# Nanobody substitutions against ribosomal protein bS20

The target was small ribosomal subunit protein bS20 from the Terrabacteria group.

Target sequence: MANIKSQKKRNITNAKAHERNKAVRSEMKQRTKTALNSGDEADVQAAIKRIDTAAQKGIIHKNAAARKKSRLMKQVNAAS

Starting nanobody, numbered sequentially rather than by an antibody scheme: EVQLVESGGGVVQPGGSLRLSCAASGFSVRNAFMYWYRQAAGIERELIASISLSGNTKYVDSVKGRFTISRDNSENTMYLQMNSLRAEDTGLYYCTATVFYISSRRVRFEDYWGQGTLVTVSS

Predicted starting complex, target first:
Amino acid sequence: MANIKSQKKRNITNAKAHERNKAVRSEMKQRTKTALNSGDEADVQAAIKRIDTAAQKGIIHKNAAARKKSRLMKQVNAAS
Amino acid sequence: EVQLVESGGGVVQPGGSLRLSCAASGFSVRNAFMYWYRQAAGIERELIASISLSGNTKYVDSVKGRFTISRDNSENTMYLQMNSLRAEDTGLYYCTATVFYISSRRVRFEDYWGQGTLVTVSS
């Protein structure tokens, strides 16, 4: 009986983690699209911040985050 | 050392024109978000114009259609062409840059400000 409470808490925590990870990926994609469309500093910095958040939370690998940030900056800077 | 040096300010009559220059050193203007701010006496600095990395420009309503921001990558200089000047355009004009730097795992942004150039529009 002691583990029922612990299992229930873990099951709730796992479901919250799944929804949080989905939200982080969605926000990262949305912020990246916004930054590419506008090229504005606020949008670019917001996209960088969400990519870093995804890496910090382990949702994407740190190497993938580095590639996404580099690609974003190159794409935004293409008119130069 | 990064520097932004404004020039081209002066005294003009209403309806006149001025062209401000912002000469950059220590970075390439193509690697920066660049802005013009102005400050009238007793008022906080106001963002008036911006140019994005991709060259998109934006203006506050009060200068739209009269002011044009541009940059010249070969001269490493940003400009503000100011036409149809009004008394309310009087103030100290600053150029600013947010420069980005890429390392293997990090994108870092640094803000720089010029000293300002004075524009006076008077009858």
């Amino acid at each position: 009986m002691a583990n029922i409470k612990s299992q229930k808490k873990r099951n709730i925590t796992n479901a919250k983690a799944h929804e949080r990870n989905k939200a982080v990926r969605s926000e990262m994609k949305q912020r990246t699209k916004t930054a590419l469309n506008s090229g504005d500093e606020a949008d670019v910095q917001a996209a960088i911040k969400r990519i870093d958040t995804a890496a910090q939370k382990g949702i994407i690998h740190k190497n993938a985050a580095a590639r996404k940030k580099s690609r974003l900056m190159k794409q935004v800077n293409a008119a130069s | 050392e990064v520097q932004l040096v404004e020039s081209g300010g002066g005294v003009v009559q209403p309806g006149g024109s001025l062209r401000l220059s912002c000469a950059a050193s220590g970075f390439s203007v193509r690697n920066a978000f660049m802005y013009w701010y102005r400050q009238a006496a007793g008022i906080e600095r106001e963002l008036i114009a911006s140019i994005s990395l991709s060259g998109n420009t934006k203006y506050v309503d009060s200068v739209k259609g009269r002011f044009t921001i541009s940059r010249d990558n070969s001269e490493n200089t940003m400009y503000l062409q100011m036409n149809s000047l009004r008394a309310e355009d009087t103030g100290l004009y600053y150029c600013t840059a947010t420069v980005f730097y890429i390392s293997s795992r990090r994108v870092r942004f640094e803000d720089y400000w010029g000293q300002g150039t004075l524009v006076t529009v008077s009858s």

All structures and effects on binding are a model's predictions, presumably reasonable but never measured.

## Round 1: Phe109 to Ala

Phe109, in the binder's CDR3 loop, rested against target Gln45 and Ile48. The binder carrying Ala here was predicted to underperform the starting design, which remained the incumbent. It had no reliable pose, probably because a methyl group could not cover the same helical surface.

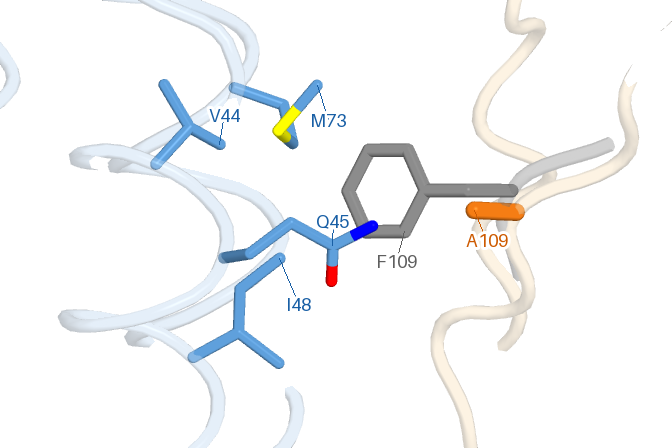
Phe109 (gray) to Ala (orange), with target Val44, Gln45, Ile48 and Met73 in blue. Each close-up shows one of several predicted models, with close polar atoms joined by dashes; the text goes by what most predictions agree on, which may be fewer bonds.

## Round 2: Phe109 to Tyr

This substitution added a hydroxyl to the same ring beside target Gln45 and Ile48. The variant was modelled to engage the target less strongly than the incumbent did. Its placement was uncertain, though the site may lack room for a polar tip.

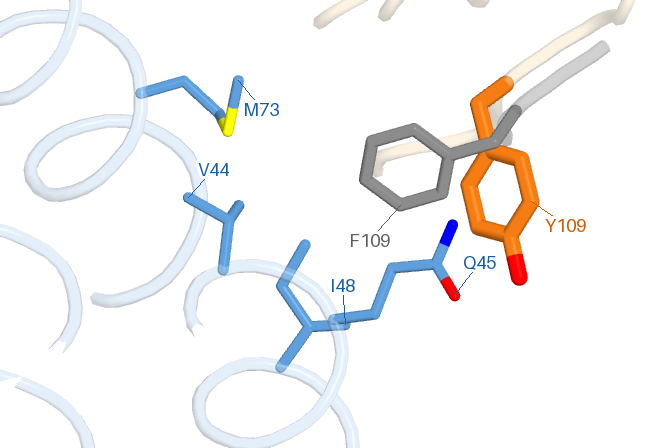
Phe109 to Tyr, with target Val44, Gln45, Ile48 and Met73.

## Round 3: Phe100 to Tyr

Phe100 in CDR3 lay against target Met73 and Asn77. The predicted affinity conferred by Tyr far exceeded the incumbent's, and the substitution was kept. The ring still covered Met73 and now hydrogen-bonded to Asn77, as did the backbone of binder Arg30. The hydroxyl likely gave that amide a partner without sacrificing nonpolar packing.

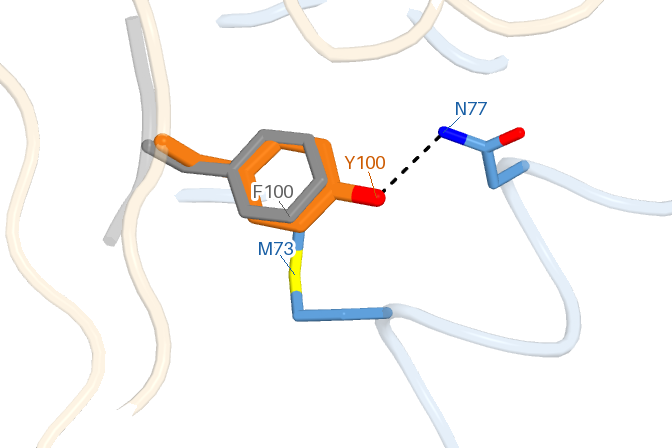
Phe100 to Tyr, with target Met73 and Asn77.

## Round 4: Ser54 to Asn

Ser54 in CDR2 touched target Ala79, near the chain's end. Asn left the nanobody an about equally good binder in the prediction, and was not kept. It met the same alanine, so the amide apparently added little.

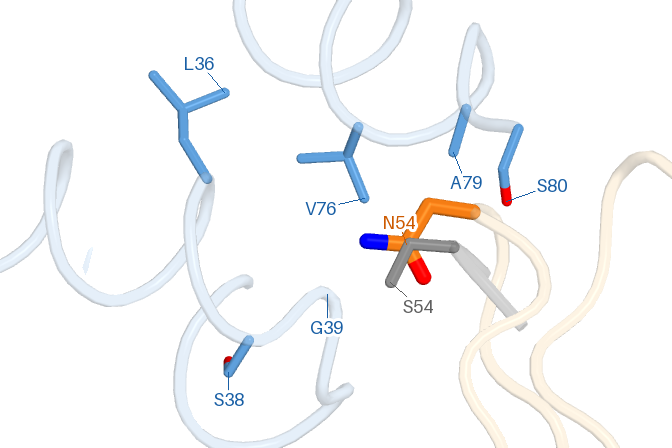
Ser54 to Asn, with target Val76, Ala79 and Ser80.

## Round 5: Phe109 to Thr

In the incumbent, Phe109 covered target Val44, Gln45 and Ile48. With Thr, computed binding was far weaker. No dependable pose emerged, and a short, partly polar side chain presumably could not span this patch.

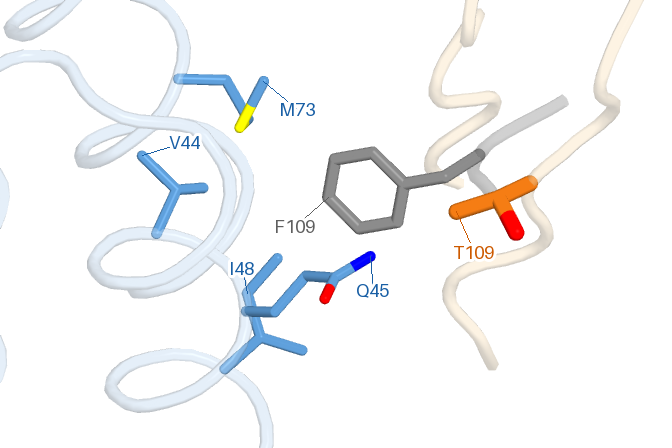
Phe109 to Thr, with target Val44, Gln45, Ile48 and Met73.

## Round 6: Phe33 to Val

Phe33 in CDR1 lay across target Asp40, Glu41 and Val44. In the model, the Val mutant looked like a large step backward from the incumbent. It could not be placed reliably, perhaps because the start of this target helix needs a broad ring against it.

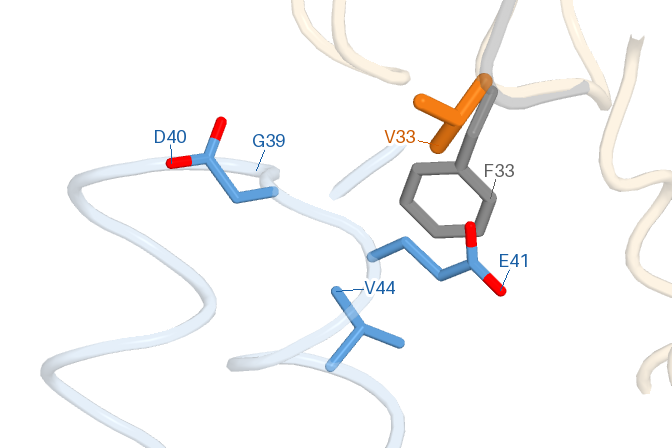
Phe33 to Val, laid onto the earlier design's pose, with target Gly39, Asp40, Glu41 and Val44.

## Round 7: Asn56 to Arg

Asn56 in CDR2 only grazed target Ser38. The binder carrying Arg was predicted to outperform the incumbent, and replaced it. Arg56 hydrogen-bonded to the backbone of target Asn37 and Ser38, probably because its length brought donors within reach of the carbonyls at the helix end. Meanwhile, target Asn77 gained packing from binder Leu53 and lost its hydrogen bond to binder Asn31.

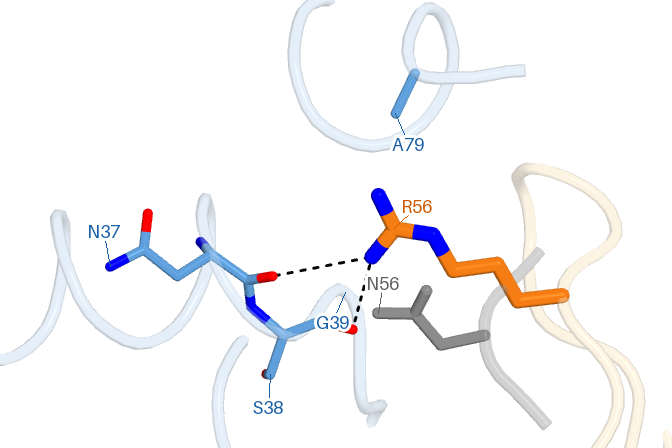
Asn56 to Arg, with target Asn37, Ser38, Gly39 and Ala79.

## Round 8: Arg106 to Ser

Arg106 in CDR3 made only glancing contact with target Lys69. The Ser variant was expected to engage the target less strongly than the incumbent did. Ser106 brushed the same lysine, so the contacts did not explain the loss.

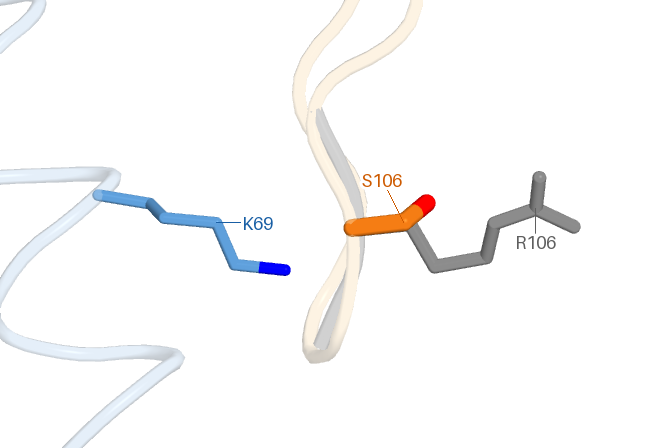
Arg106 to Ser, with target Lys69.

## Round 9: Phe109 to Asn

Phe109 now bridged two target helices, touching Val44, Gln45 and Ile48 on one and Met73 on the other. The computed affinity with Asn trailed the incumbent's by a wide margin. Asn109 scarcely reached Gln45, while binder Tyr100 traded its hydrogen bond with target Asn77 for bonds to Glu41 and Gln45. Losing the hydrophobic ring seemed to let CDR3 shift.

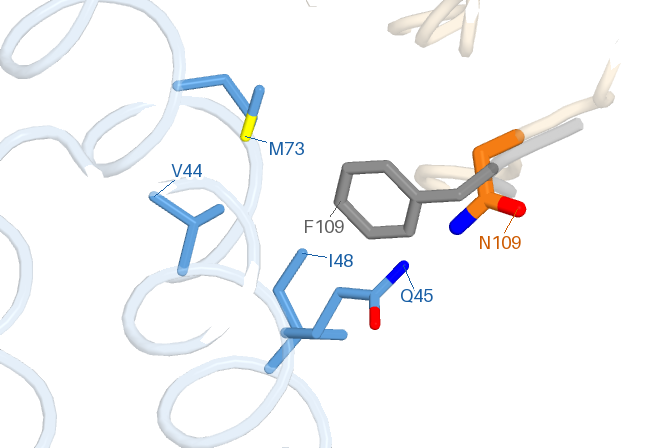
Phe109 to Asn, with target Val44, Gln45, Ile48 and Met73.

## Round 10: Ile102 to Leu and Arg105 to His

In CDR3, Ile102 touched target Met73. Arg105 lay against target Ala66 and the like-charged Lys62, and hydrogen-bonded to Asn63 and, through its own backbone, Lys69. Predicted binding of the double variant was on par with the incumbent's, and neither substitution was kept.

Leu102 merely skimmed target Ser70, while His105 retained the hydrogen bonds and the Lys62 contact. Reduced charge repulsion may have offset the lost packing.

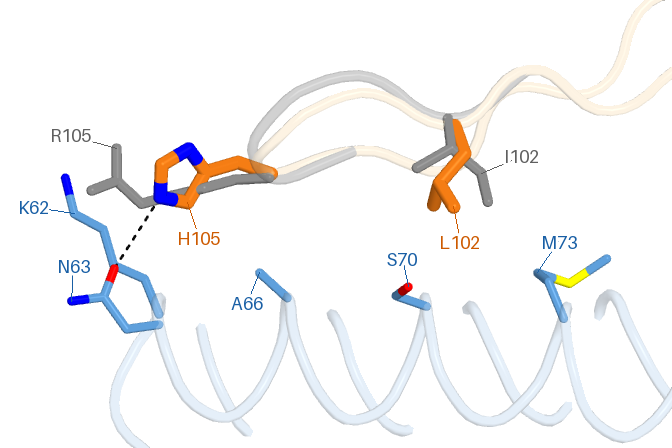
Ile102 to Leu and Arg105 to His, with target Lys62, Asn63, Ala66, Ser70 and Met73.

## Round 11: Ser54 to Tyr and Arg56 to His

Ser54 sat against target Ala79, and Arg56 bonded to the backbone of target Asn37 and Ser38. Together, the substitutions left a much weaker predicted binder than the incumbent.

Tyr54 bonded to the backbone of target Leu36 and spread over Leu36 through Gly39, Val76, Ala79 and Ser80. However, His56 lost the arginine's hydrogen bonds, and binder Arg30 and Leu53 let go of target Asn77. The bulky ring may have displaced better contacts, although neither substitution was tested alone.

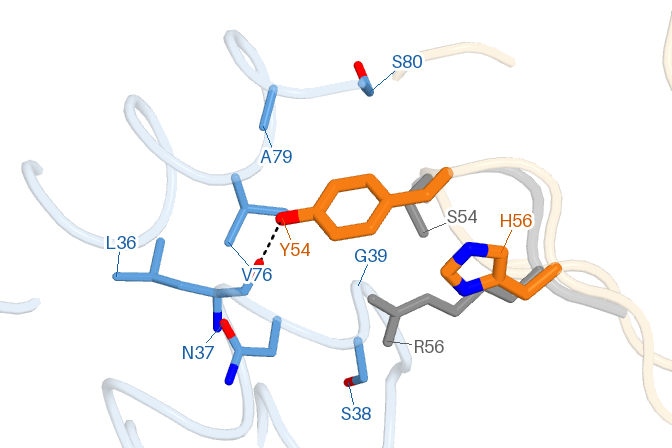
Ser54 to Tyr and Arg56 to His, with the old binder laid onto the new pose beside target Leu36 through Gly39 and Ala79.

## Round 12: Asn31 to Arg

Asn31 in CDR1 was by now only just touching target Asn77. In the prediction, the Arg mutant looked like a wash, and the incumbent stayed. Arg31 made equally faint contact, its extra length apparently finding no partner.

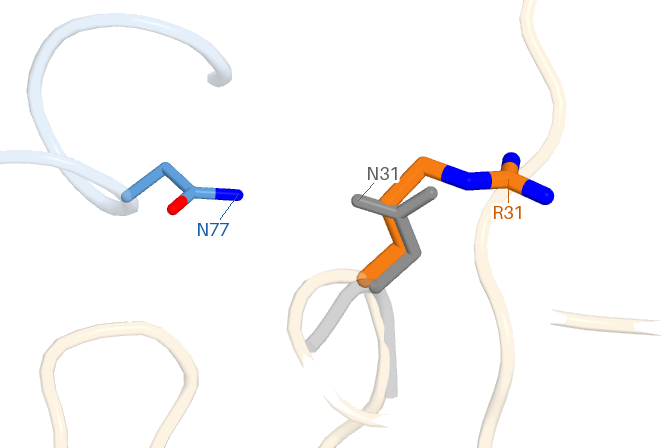
Asn31 to Arg, with target Asn77.

## Round 13: Leu53 to Tyr and Phe109 to Trp

Leu53 in CDR2 leaned on target Val76 and Asn77, while Phe109 covered target Val44, Gln45, Ile48 and Met73. The binder carrying both larger residues was predicted to fall far short of the incumbent.

Tyr53 additionally reached Met73, but Trp109 retained only Gln45 and Ile48, and binder Tyr100 again moved its hydrogen bonding from target Asn77 to Glu41 and Gln45. Extra bulk at either position could have shifted the interface.

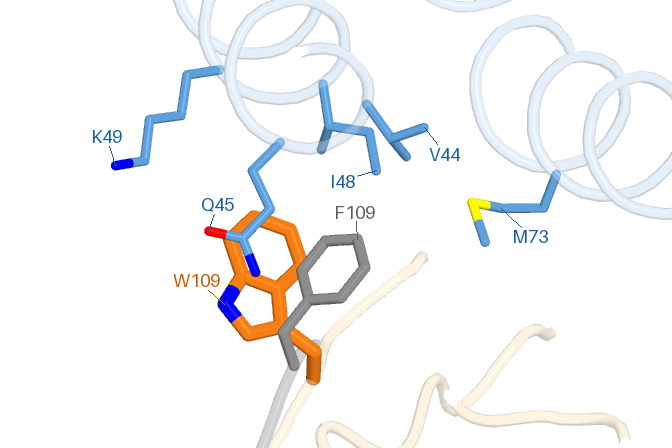
Phe109 to Trp, with target Val44, Gln45, Ile48, Lys49 and Met73.

## Round 14: Val107 to Tyr and Phe109 to Leu

Val107 in CDR3 touched target Lys69 and shared target Ile48 and Met73 with Phe109. The double variant was modelled to engage the target far less strongly than the incumbent did. No trustworthy pose resulted. Enlarging one residue while shrinking its neighbour plausibly spoiled their joint fit, but their effects could not be separated.

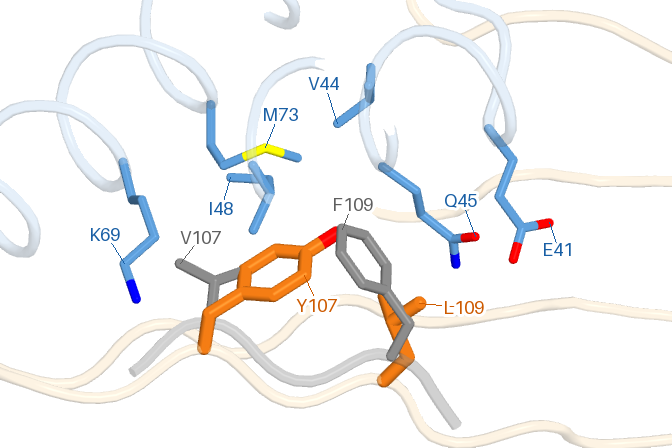
Val107 to Tyr and Phe109 to Leu, with target Val44, Gln45, Ile48, Lys69 and Met73.

## Round 15: Ser52 to Leu and Asp111 to Asn

Ser52 in CDR2 hardly reached target Gly39, and Asp111 in CDR3 sat near the similarly negative target Glu41. The predicted affinity conferred by the pair exceeded the incumbent's, and both were carried forward.

Leu52 settled against Gly39, where the lack of a side chain leaves the backbone accessible, and Asn111 made no persistent target contact. Better packing, relief of repulsion or both could account for the gain.

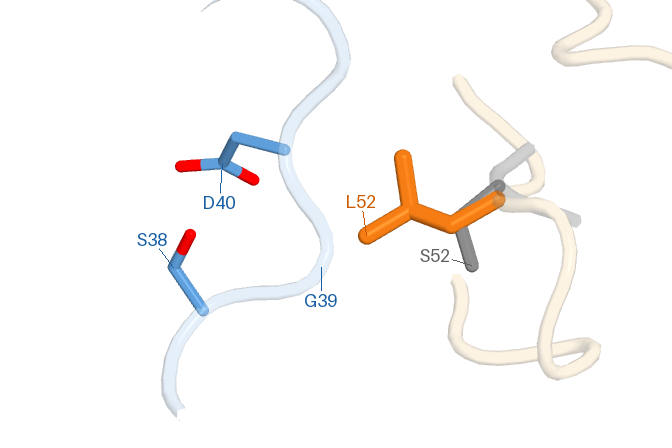
Ser52 to Leu, with target Ser38, Gly39 and Asp40.

## Round 16: Ser54 to Asn and Lys58 to His

In CDR2, Ser54 touched target Ala79 and bonded to its backbone, while Lys58 formed a salt bridge with target Asp40. The substitutions left predicted binding about equal to the incumbent's and were not kept.

Asn54 retained only the packing, and His58 just brushed Asp40. Binder Arg56 regained a hydrogen bond to the backbone of target Asn37, which may have compensated.

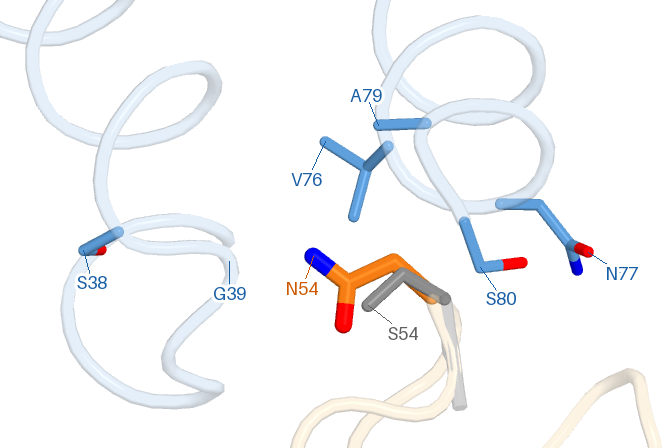
Ser54 to Asn, with target Val76, Asn77, Ala79 and Ser80.

## Round 17: Arg105 to Ser and Phe109 to Ile

Arg105 contacted target Lys62, Asn63, Ala66 and Lys69, and Phe109 still spanned target Val44, Gln45, Ile48 and Met73. This variant's computed binding was far weaker than the incumbent's.

Ser105 only grazed Ala66 and Lys69, and Ile109 hardly met Gln45. Binder Tyr100 lost its bond to target Asn77 and moved onto Glu41, Val44 and Ile48, while binder Val107 left Met73. CDR3 seemingly rearranged around the vacated space, though either substitution could have contributed.

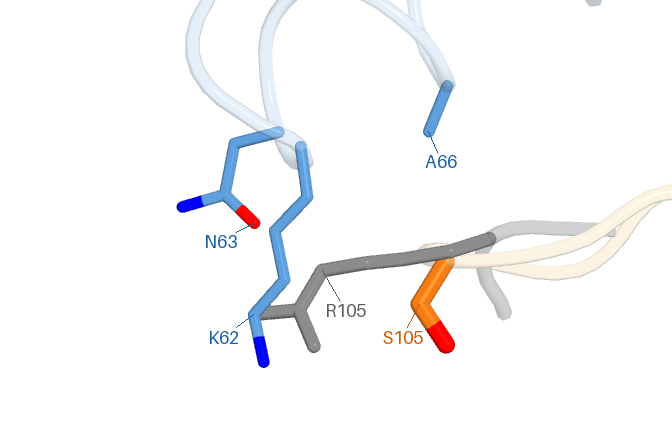
Arg105 to Ser, with target Lys62, Asn63 and Ala66.

## The resulting design

The best design came from round 15 and carried Ser52 to Leu, Asn56 to Arg, Phe100 to Tyr and Asp111 to Asn. It was predicted to bind far better than the start, with a confidently modelled interface.

Final sequence: EVQLVESGGGVVQPGGSLRLSCAASGFSVRNAFMYWYRQAAGIERELIASILLSGRTKYVDSVKGRFTISRDNSENTMYLQMNSLRAEDTGLYYCTATVYYISSRRVRFENYWGQGTLVTVSS

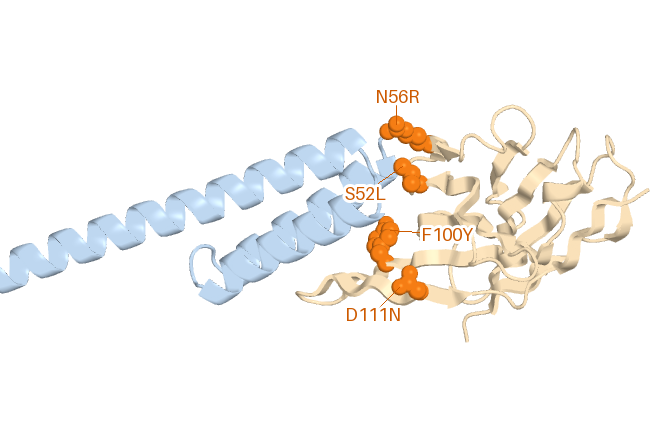
The whole final complex, with the target pale blue, the binder pale orange and side chains that differ from the start as orange spheres.

## What this target wants from a binder

The predictions favored a hydrophobic core over target Val44, Ile48 and Met73, built from binder Phe33, Tyr100, Val107 and Phe109. Position 109 appeared to need a plain phenyl ring, since every variant replacing it fared worse, alone or in combination. Tyr was preferred at 100, where it could both pack against Met73 and hydrogen-bond to target Asn77.

Around that core, the predictions favored a long hydrogen-bond donor at binder position 56, and Leu52 paired with a neutral Asn111. Binder Tyr35 and Thr98 hydrogen-bonded to target Glu41 but were never varied. The binder tolerated Arg31, Asn54 with or without His58, and Leu102 with His105, all without predicted gain.

The models argued against shrinking binder Phe33, replacing Phe109 or exchanging Arg106 for Ser. They also disfavored the pairs that put Tyr at 53 or 54, where new contacts came with lost hydrogen bonding to target Asn77.